# Reshaping a minibinder against YffB

The target is protein YffB from Burkholderiales.

Target sequence: MSPTRRSRIIGAMTTPSTTLYGIPNCDTVKRARAWLDDHDIAYGFHDFKKQGVPEAELDRWLAALGWETLVNRRGTTWRKLDDATRESVVDAASARAVLLANPSLIKRPVVDWHQKAPQADITAGFDAEQWAKTL

Starting binder: QLSYAQEVLILDFLRLYIIDFLLTEDEEEKEKIRKEFLRRAEEFNKEYGYDYDLEEIWDFDEEEVLEEFPEVTEEKRKKELKKIREILKKEQ

Backbone model:
Amino acid sequence: MSPTRRSRIIGAMTTPSTTLYGIPNCDTVKRARAWLDDHDIAYGFHDFKKQGVPEAELDRWLAALGWETLVNRRGTTWRKLDDATRESVVDAASARAVLLANPSLIKRPVVDWHQKAPQADITAGFDAEQWAKTL
Amino acid sequence: QLSYAQEVLILDFLRLYIIDFLLTEDEEEKEKIRKEFLRRAEEFNKEYGYDYDLEEIWDFDEEEVLEEFPEVTEEKRKKELKKIREILKKEQ
């Protein structure tokens, strides 16, 4: 859940709680960052290629979203995998292994809206209409 | 260097090649479209000092791209390309 107007003001006075995870040159990630900037929402960014895929966070994303949501099976990276690899992805455990080896398969951006909260709101992808509803 | 909003405009333009690619059935034509995409993306990298990773941009989600254009007719495609080419001429 994106911060409310009052939460946004409070967040500007403290360190950002929202973190985006992805690849900085990805189309969807750039659109998401532009949207956040236009709405004065502070966020941190985790670059999968420079910082790696964080294993503990990946486990949380798989639990929160499910592997079918988190694995991008409709892109060219998925289609370029060999048949044995694609056929091996049938649950969270097998998806975890493939996502660690191929960060480009993680649906981008993954957004943790309340990173420090006991129960984080986690989303995958960017949807300007849906994100605007939380303002 | 470009702002994120300006980068999105470039990405919108490059996405037209992805749509053309997805809607094209002939394999030779599809390869021509991909090559033109790569040429234009590299042109933007050189002109603006930008470091697009072409494999990451080309790794598109077909359903997400086509949802923006659920009824892409030849007339609509030609009209959109003409508008974009006019914008790009003014920007040069």

Every structure and binding effect described here is inferred by computation, not observed in an experiment.

## Y50F

The binder's loop residue Y50 has no steady contact with YffB. Is the Y50F candidate worse at binding than its parent, the starting design?

No, it is predicted to be better, and it becomes the parent, the best design so far on which substitutions are made. F50 has no steady partner either, and binder E55 loses its salt bridge to target K80. The contacts do not explain the gain.

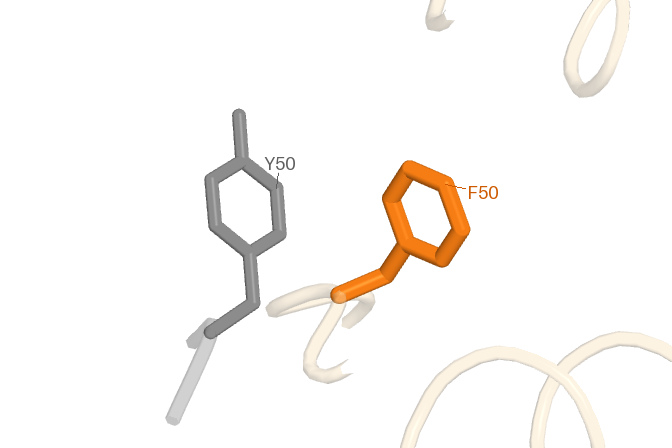
Y50F, with the old side chain gray and the new one orange; target residues, blue in close-ups, are too distant to appear. In every panel, a dashed line is a polar contact in that particular model; the text goes by what most predictions agree on, which may be fewer bonds.

## E67D

Binder E67, in helix 3, makes no lasting target contact. Does shortening it to aspartate leave YffB bound more firmly?

No, about as firmly in the prediction, so the parent stays. D67 also finds no partner. Binder D59 loses a salt bridge to target R108, apparently at little cost.

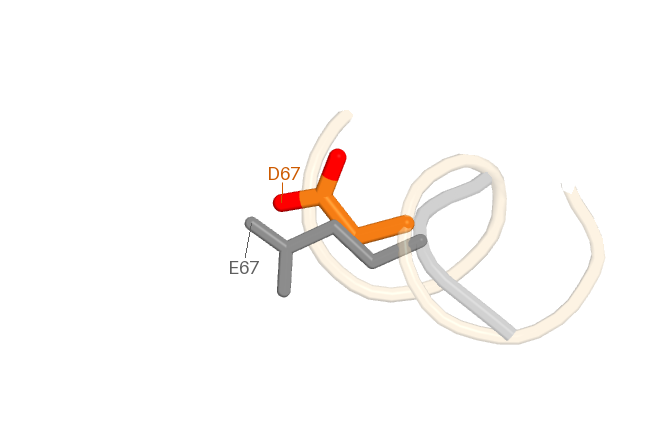
E67D, with no target residue near enough to draw.

## E7K

In helix 1, binder E7 grazes target K30, and E7K reverses its charge. Keep or toss?

Toss; predicted binding worsens. The candidate has no reliable placement on YffB. Repulsion between the new lysine and target K30 may contribute.

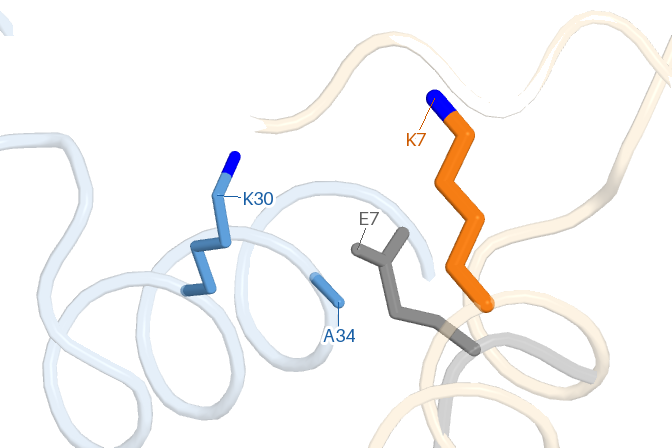
E7K beside target K30 and A34.

## D12E+T24S

Binder D12, in helix 1, forms a salt bridge with target R31, while the binder's loop residue T24 has no steady partner. Where does D12E+T24S stand relative to the parent?

Far behind in predicted binding, with no dependable bound structure. Glutamate keeps the charge but reaches farther, so the bridge may be sensitive to geometry, though T24S could share the blame.

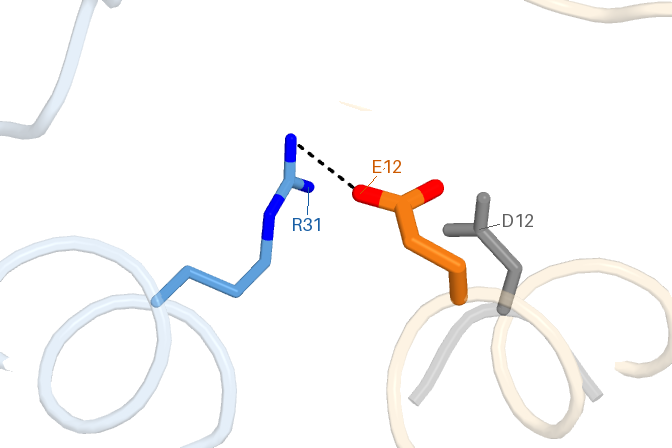
D12E beside target R31.

## Y52L

Consider Y52L, which replaces a binder loop tyrosine resting against target K30. Does it raise, lower or preserve binding?

It lowers predicted binding sharply, and the binder's position becomes uncertain. A tyrosine ring offers a broad face to lysine's carbon chain and can attract its positive charge. Leucine probably cannot supply the same fit.

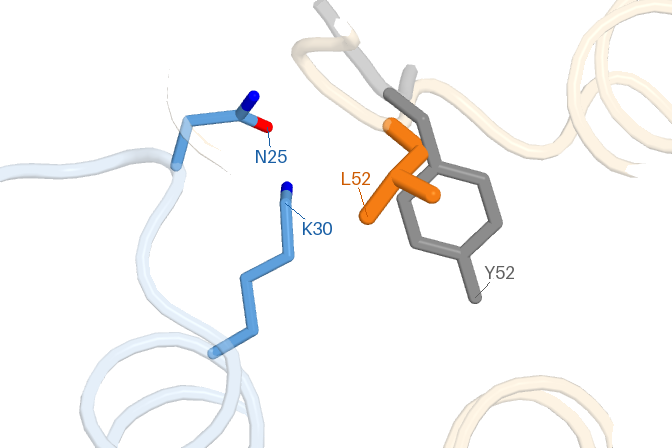
Y52L beside target N25 and K30.

## E7S+R15E

In binder helix 1, E7 brushes target K30, while R15 forms a salt bridge with target D27 and lies against the like-charged target R31. Is E7S+R15E worse at binding than the parent?

Yes, it is computed to be worse. The binder docks differently, with S7 just reaching target R79 and E15 pairing with target K80. Turning the attraction to D27 into repulsion plausibly disfavors the old arrangement, but the substitutions are not tested separately.

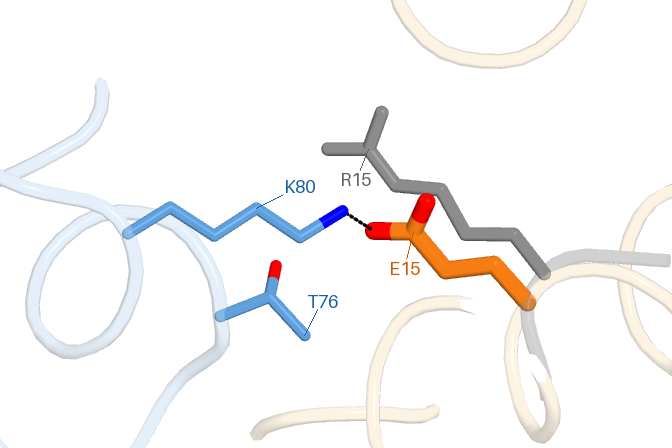
R15E with target T76 and K80.

## E62D

Binder E62, in helix 3, forms a salt bridge with target R79. What do you think: does the shorter aspartate hold YffB more firmly?

No, less firmly, according to the prediction, and no clear binding mode emerges. In this parent's arrangement, the acid may need glutamate's length to reach R79.

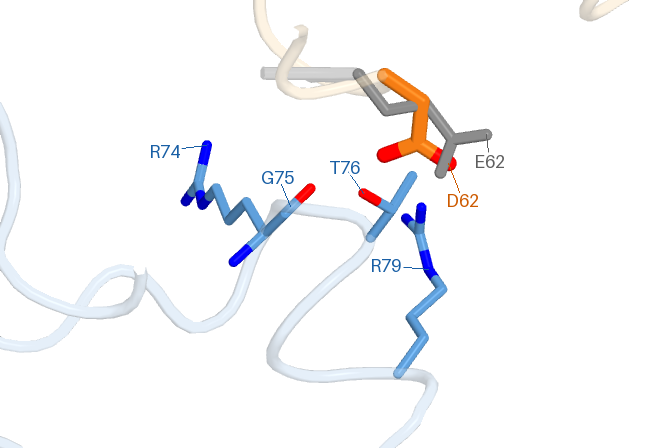
E62D near target R74, G75, T76 and R79.

## E7F+E62S

This candidate puts a ring at binder E7, which skims target K30, and a serine at binder E62, the partner of target R79. Keep or toss?

Toss; modelled binding worsens greatly, with no trustworthy complex to inspect. Serine cannot form the salt bridge, which may matter, though the bulky F7 could also hurt.

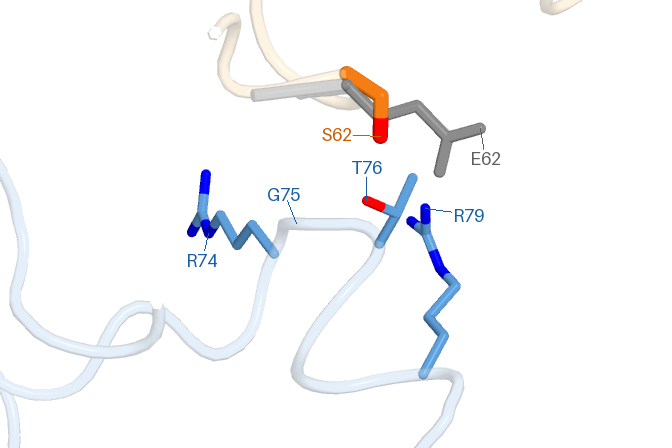
E62S near target R74, G75, T76 and R79.

## D12A+E64Y

Binder D12 pairs with target R31, and binder E64, in helix 3, hydrogen-bonds to target T28. Where would you place D12A+E64Y against the parent?

Far behind in the prediction, and without a settled position on YffB. Alanine gives up the salt bridge, and tyrosine may be too large for the site at T28. Either could account for the loss.

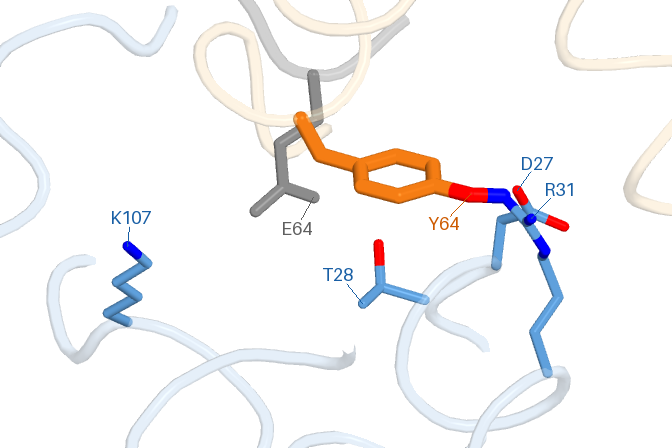
E64Y among target D27, T28, R31 and K107.

## D61F+K78E

Consider D61F+K78E. Binder D61, in helix 3, only brushes target N72 and R74, and binder K78, in helix 4, has no steady contact. Does the pair raise, lower or preserve binding?

It raises predicted binding greatly, and this candidate becomes the parent. The binder shifts, and F61 settles against target D27 while E78 remains unengaged. Binder F60 now meets target I23 and C26, and binder E63 hydrogen-bonds to the backbone of target T77. The salt bridges from binder D59 to target R108 and from binder E62 to target R79 disappear.

Burying nonpolar surface plausibly outweighs those bridges, for which water competes. That points toward F61, although a contribution from K78E cannot be excluded.

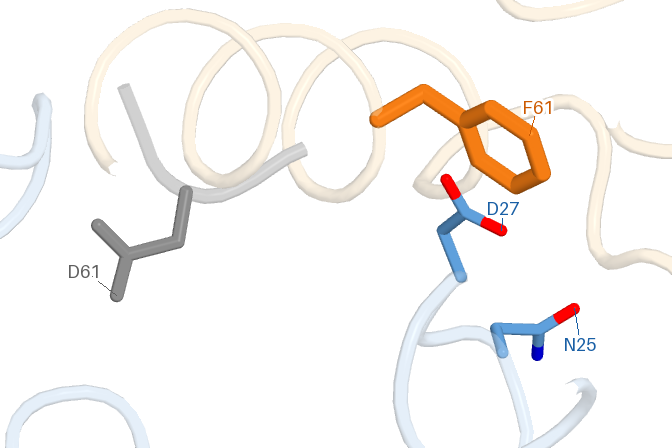
D61F beside target N25 and D27.

## D12Y+D51K

Binder D12 still pairs with target R31, and the binder's loop residue D51 lightly touches target N25 and K30. Is D12Y+D51K worse at binding than the new parent?

Yes, far worse by prediction, with no convincing docked arrangement. Removing an acid beside R31 and adding a positive charge beside K30 probably both suit this basic patch poorly.

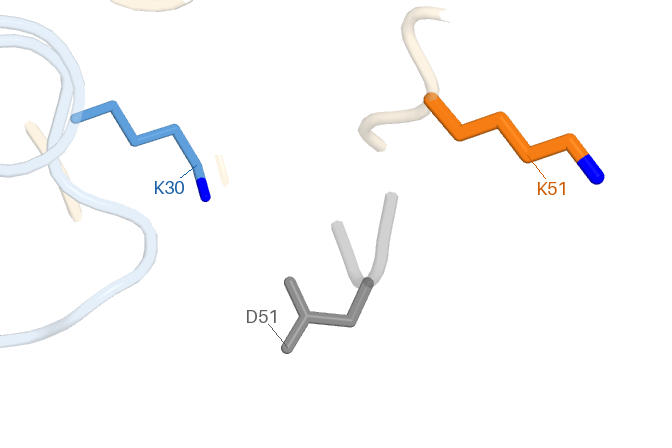
D51K beside target K30.

## D51E+F61L

Binder D51 sits at the fringe of target N25 and K30, and binder F61 leans on target D27. I wonder, does D51E+F61L leave YffB bound more firmly?

No, much less firmly in the model, and the binder's placement is unresolved. Charge and nonpolar character are both conserved, so shape is the likely problem: the longer acid, the missing flat ring, or both.

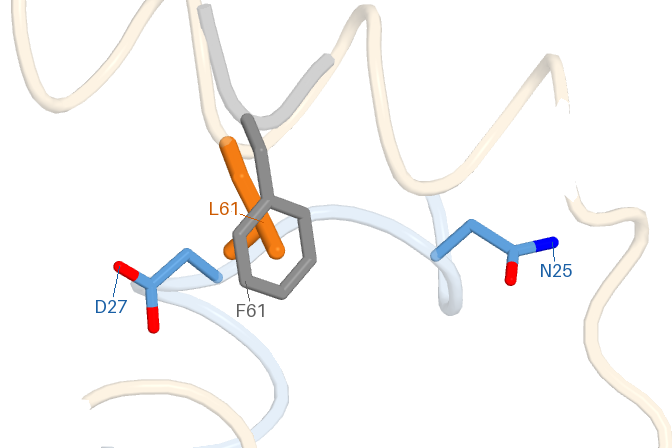
F61L beside target N25 and D27.

## L11Q+D12S

In helix 1, binder L11 lies against target K30 and R31, next to binder D12's salt bridge with R31. L11Q+D12S: keep or toss?

Toss; binding is expected to worsen. Q11 touches target D27 and R31, hydrogen-bonding to R31 and to the D27 backbone, but S12 has no steady partner. Binder F60 also loses target C26. The new hydrogen bonds seem not to repay the lost bridge and nonpolar contact.

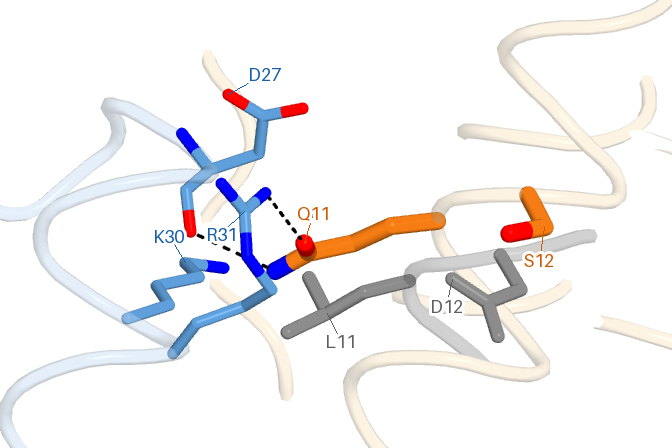
L11Q+D12S with target D27, K30 and R31.

## D51A+D59N

Binder D51 just reaches target N25 and K30, and binder D59, in helix 3, now has no lasting contact. Where does a candidate that neutralizes both stand?

Far behind the parent in computed binding, with no well-defined complex. Such faint contacts do not explain so large a loss. Perhaps these acids attract YffB's basic surface from a distance or support the binder's own shape.

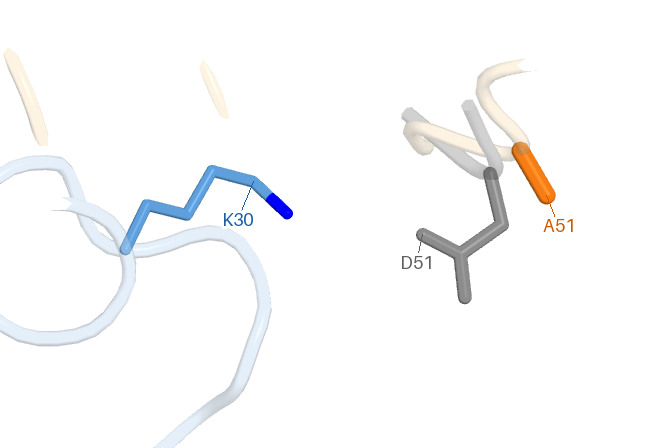
D51A beside target K30.

## L11F+E64D

Consider L11F+E64D. Binder L11 rests on target K30 and R31. Binder E64 lies along target C26, D27 and T28, hydrogen-bonding to T28 and the backbone of D27 and T28. It pairs with target R108 but also sits near D27's like charge. Is binding raised, lowered or preserved?

Raised, in the prediction, and this candidate becomes the parent. F11 keeps leucine's partners, reaches target A34 and makes a backbone hydrogen bond to R31. D64 retains the hydrogen bonds and salt bridge without the close approach to D27's charge. Binder D51 gains a salt bridge to target K30, and binder F61 reaches C26. Fuller packing and reduced repulsion may both help.

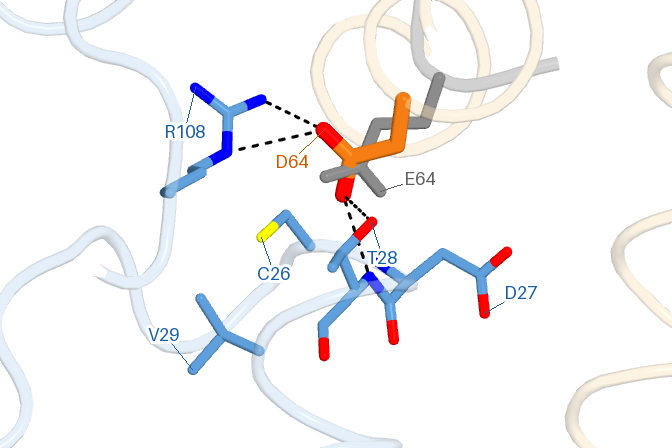
E64D with target C26, D27, T28, V29 and R108.

## F60L

Binder F60, in helix 3, nestles among target I23, N25, C26 and K49. Is the F60L candidate worse at binding?

No, it is predicted to be about equivalent, and the parent is retained. L60 keeps I23 and C26, while binder Y52 picks up N25. Covering the nonpolar part of this patch appears to be enough, even without a ring.

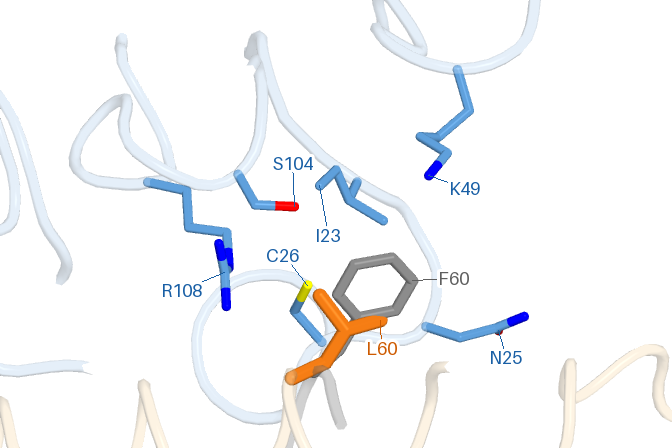
F60L among target I23, N25, C26, K49, S104 and R108.

## Y4I+D64E

Binder Y4, in helix 1, lies across target A34, W35 and D38, and binder D64 bonds with target D27, T28 and R108. Would you expect Y4I+D64E to hold YffB more firmly?

No, the modelled hold is far weaker. The binder shifts, I4 moves onto target K30, R33 and A34, and binder F11 loses target R31 and A34. E64 keeps a hydrogen bond to T28 but loses R108 and again approaches D27's charge. Since earlier parents accommodate E64, losing the tyrosine may be important, but the two effects cannot be separated.

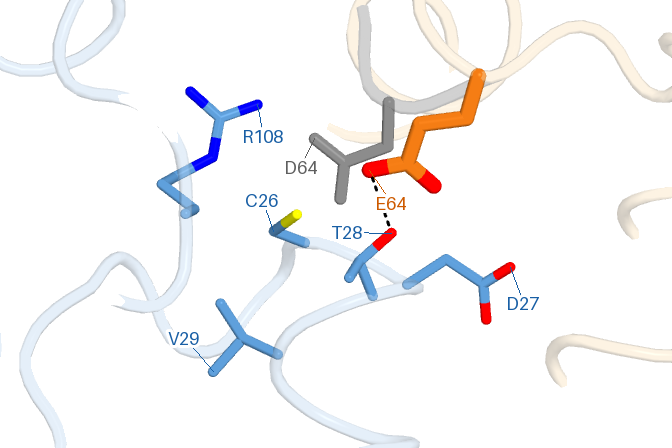
D64E with target C26, D27, T28, V29 and R108.

## The resulting design

The best design overall is the L11F+E64D candidate. It carries L11F+Y50F+D61F+E64D+K78E relative to the start and is predicted to bind far better, with a confidently modelled interface.

Final binder: QLSYAQEVLIFDFLRLYIIDFLLTEDEEEKEKIRKEFLRRAEEFNKEYGFDYDLEEIWDFFEEDVLEEFPEVTEEKREKELKKIREILKKEQ

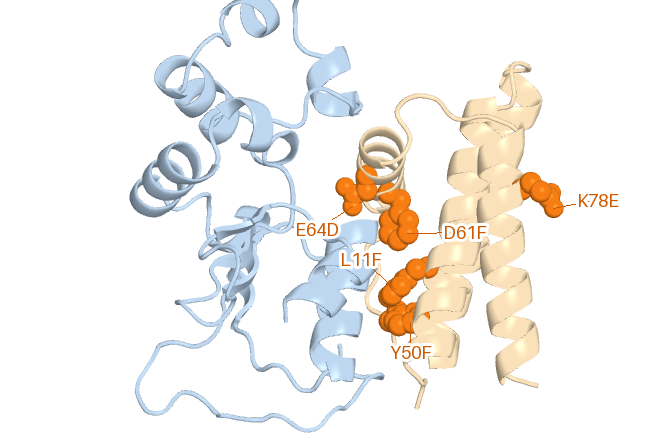
The final complex, with the target pale blue, the binder pale orange and side chains that differ from the start as orange spheres.

## What does YffB want from a binder?

The predictions favor aromatic side chains along the target helix from K30 to D38, supplied by binder Y4, F11 and Y52. Of these, only Y52 is tested alone. Around target I23 to D27, they favor a ring at binder position 61 and a nonpolar residue at 60, where leucine serves about as well as phenylalanine.

They also favor well-placed charges around that packing. Binder D12 pairs with target R31, binder R15 with target D27, and binder D51 with target K30. A short acid at binder position 64 engages target R108 and the backbone of D27 and T28. Binder E56, E63 and E67 add salt bridges to target K49, R108 and K107, respectively. Binder F50 helps for reasons the contacts do not reveal.

The predictions argue against swapping the rings at binder positions 4, 52 and 61 for branched side chains, reversing charges at 7, 15 or 51, and replacing D12 or D51, even with glutamate. Most of those warnings come from paired substitutions, so they apply most securely to the combinations tried.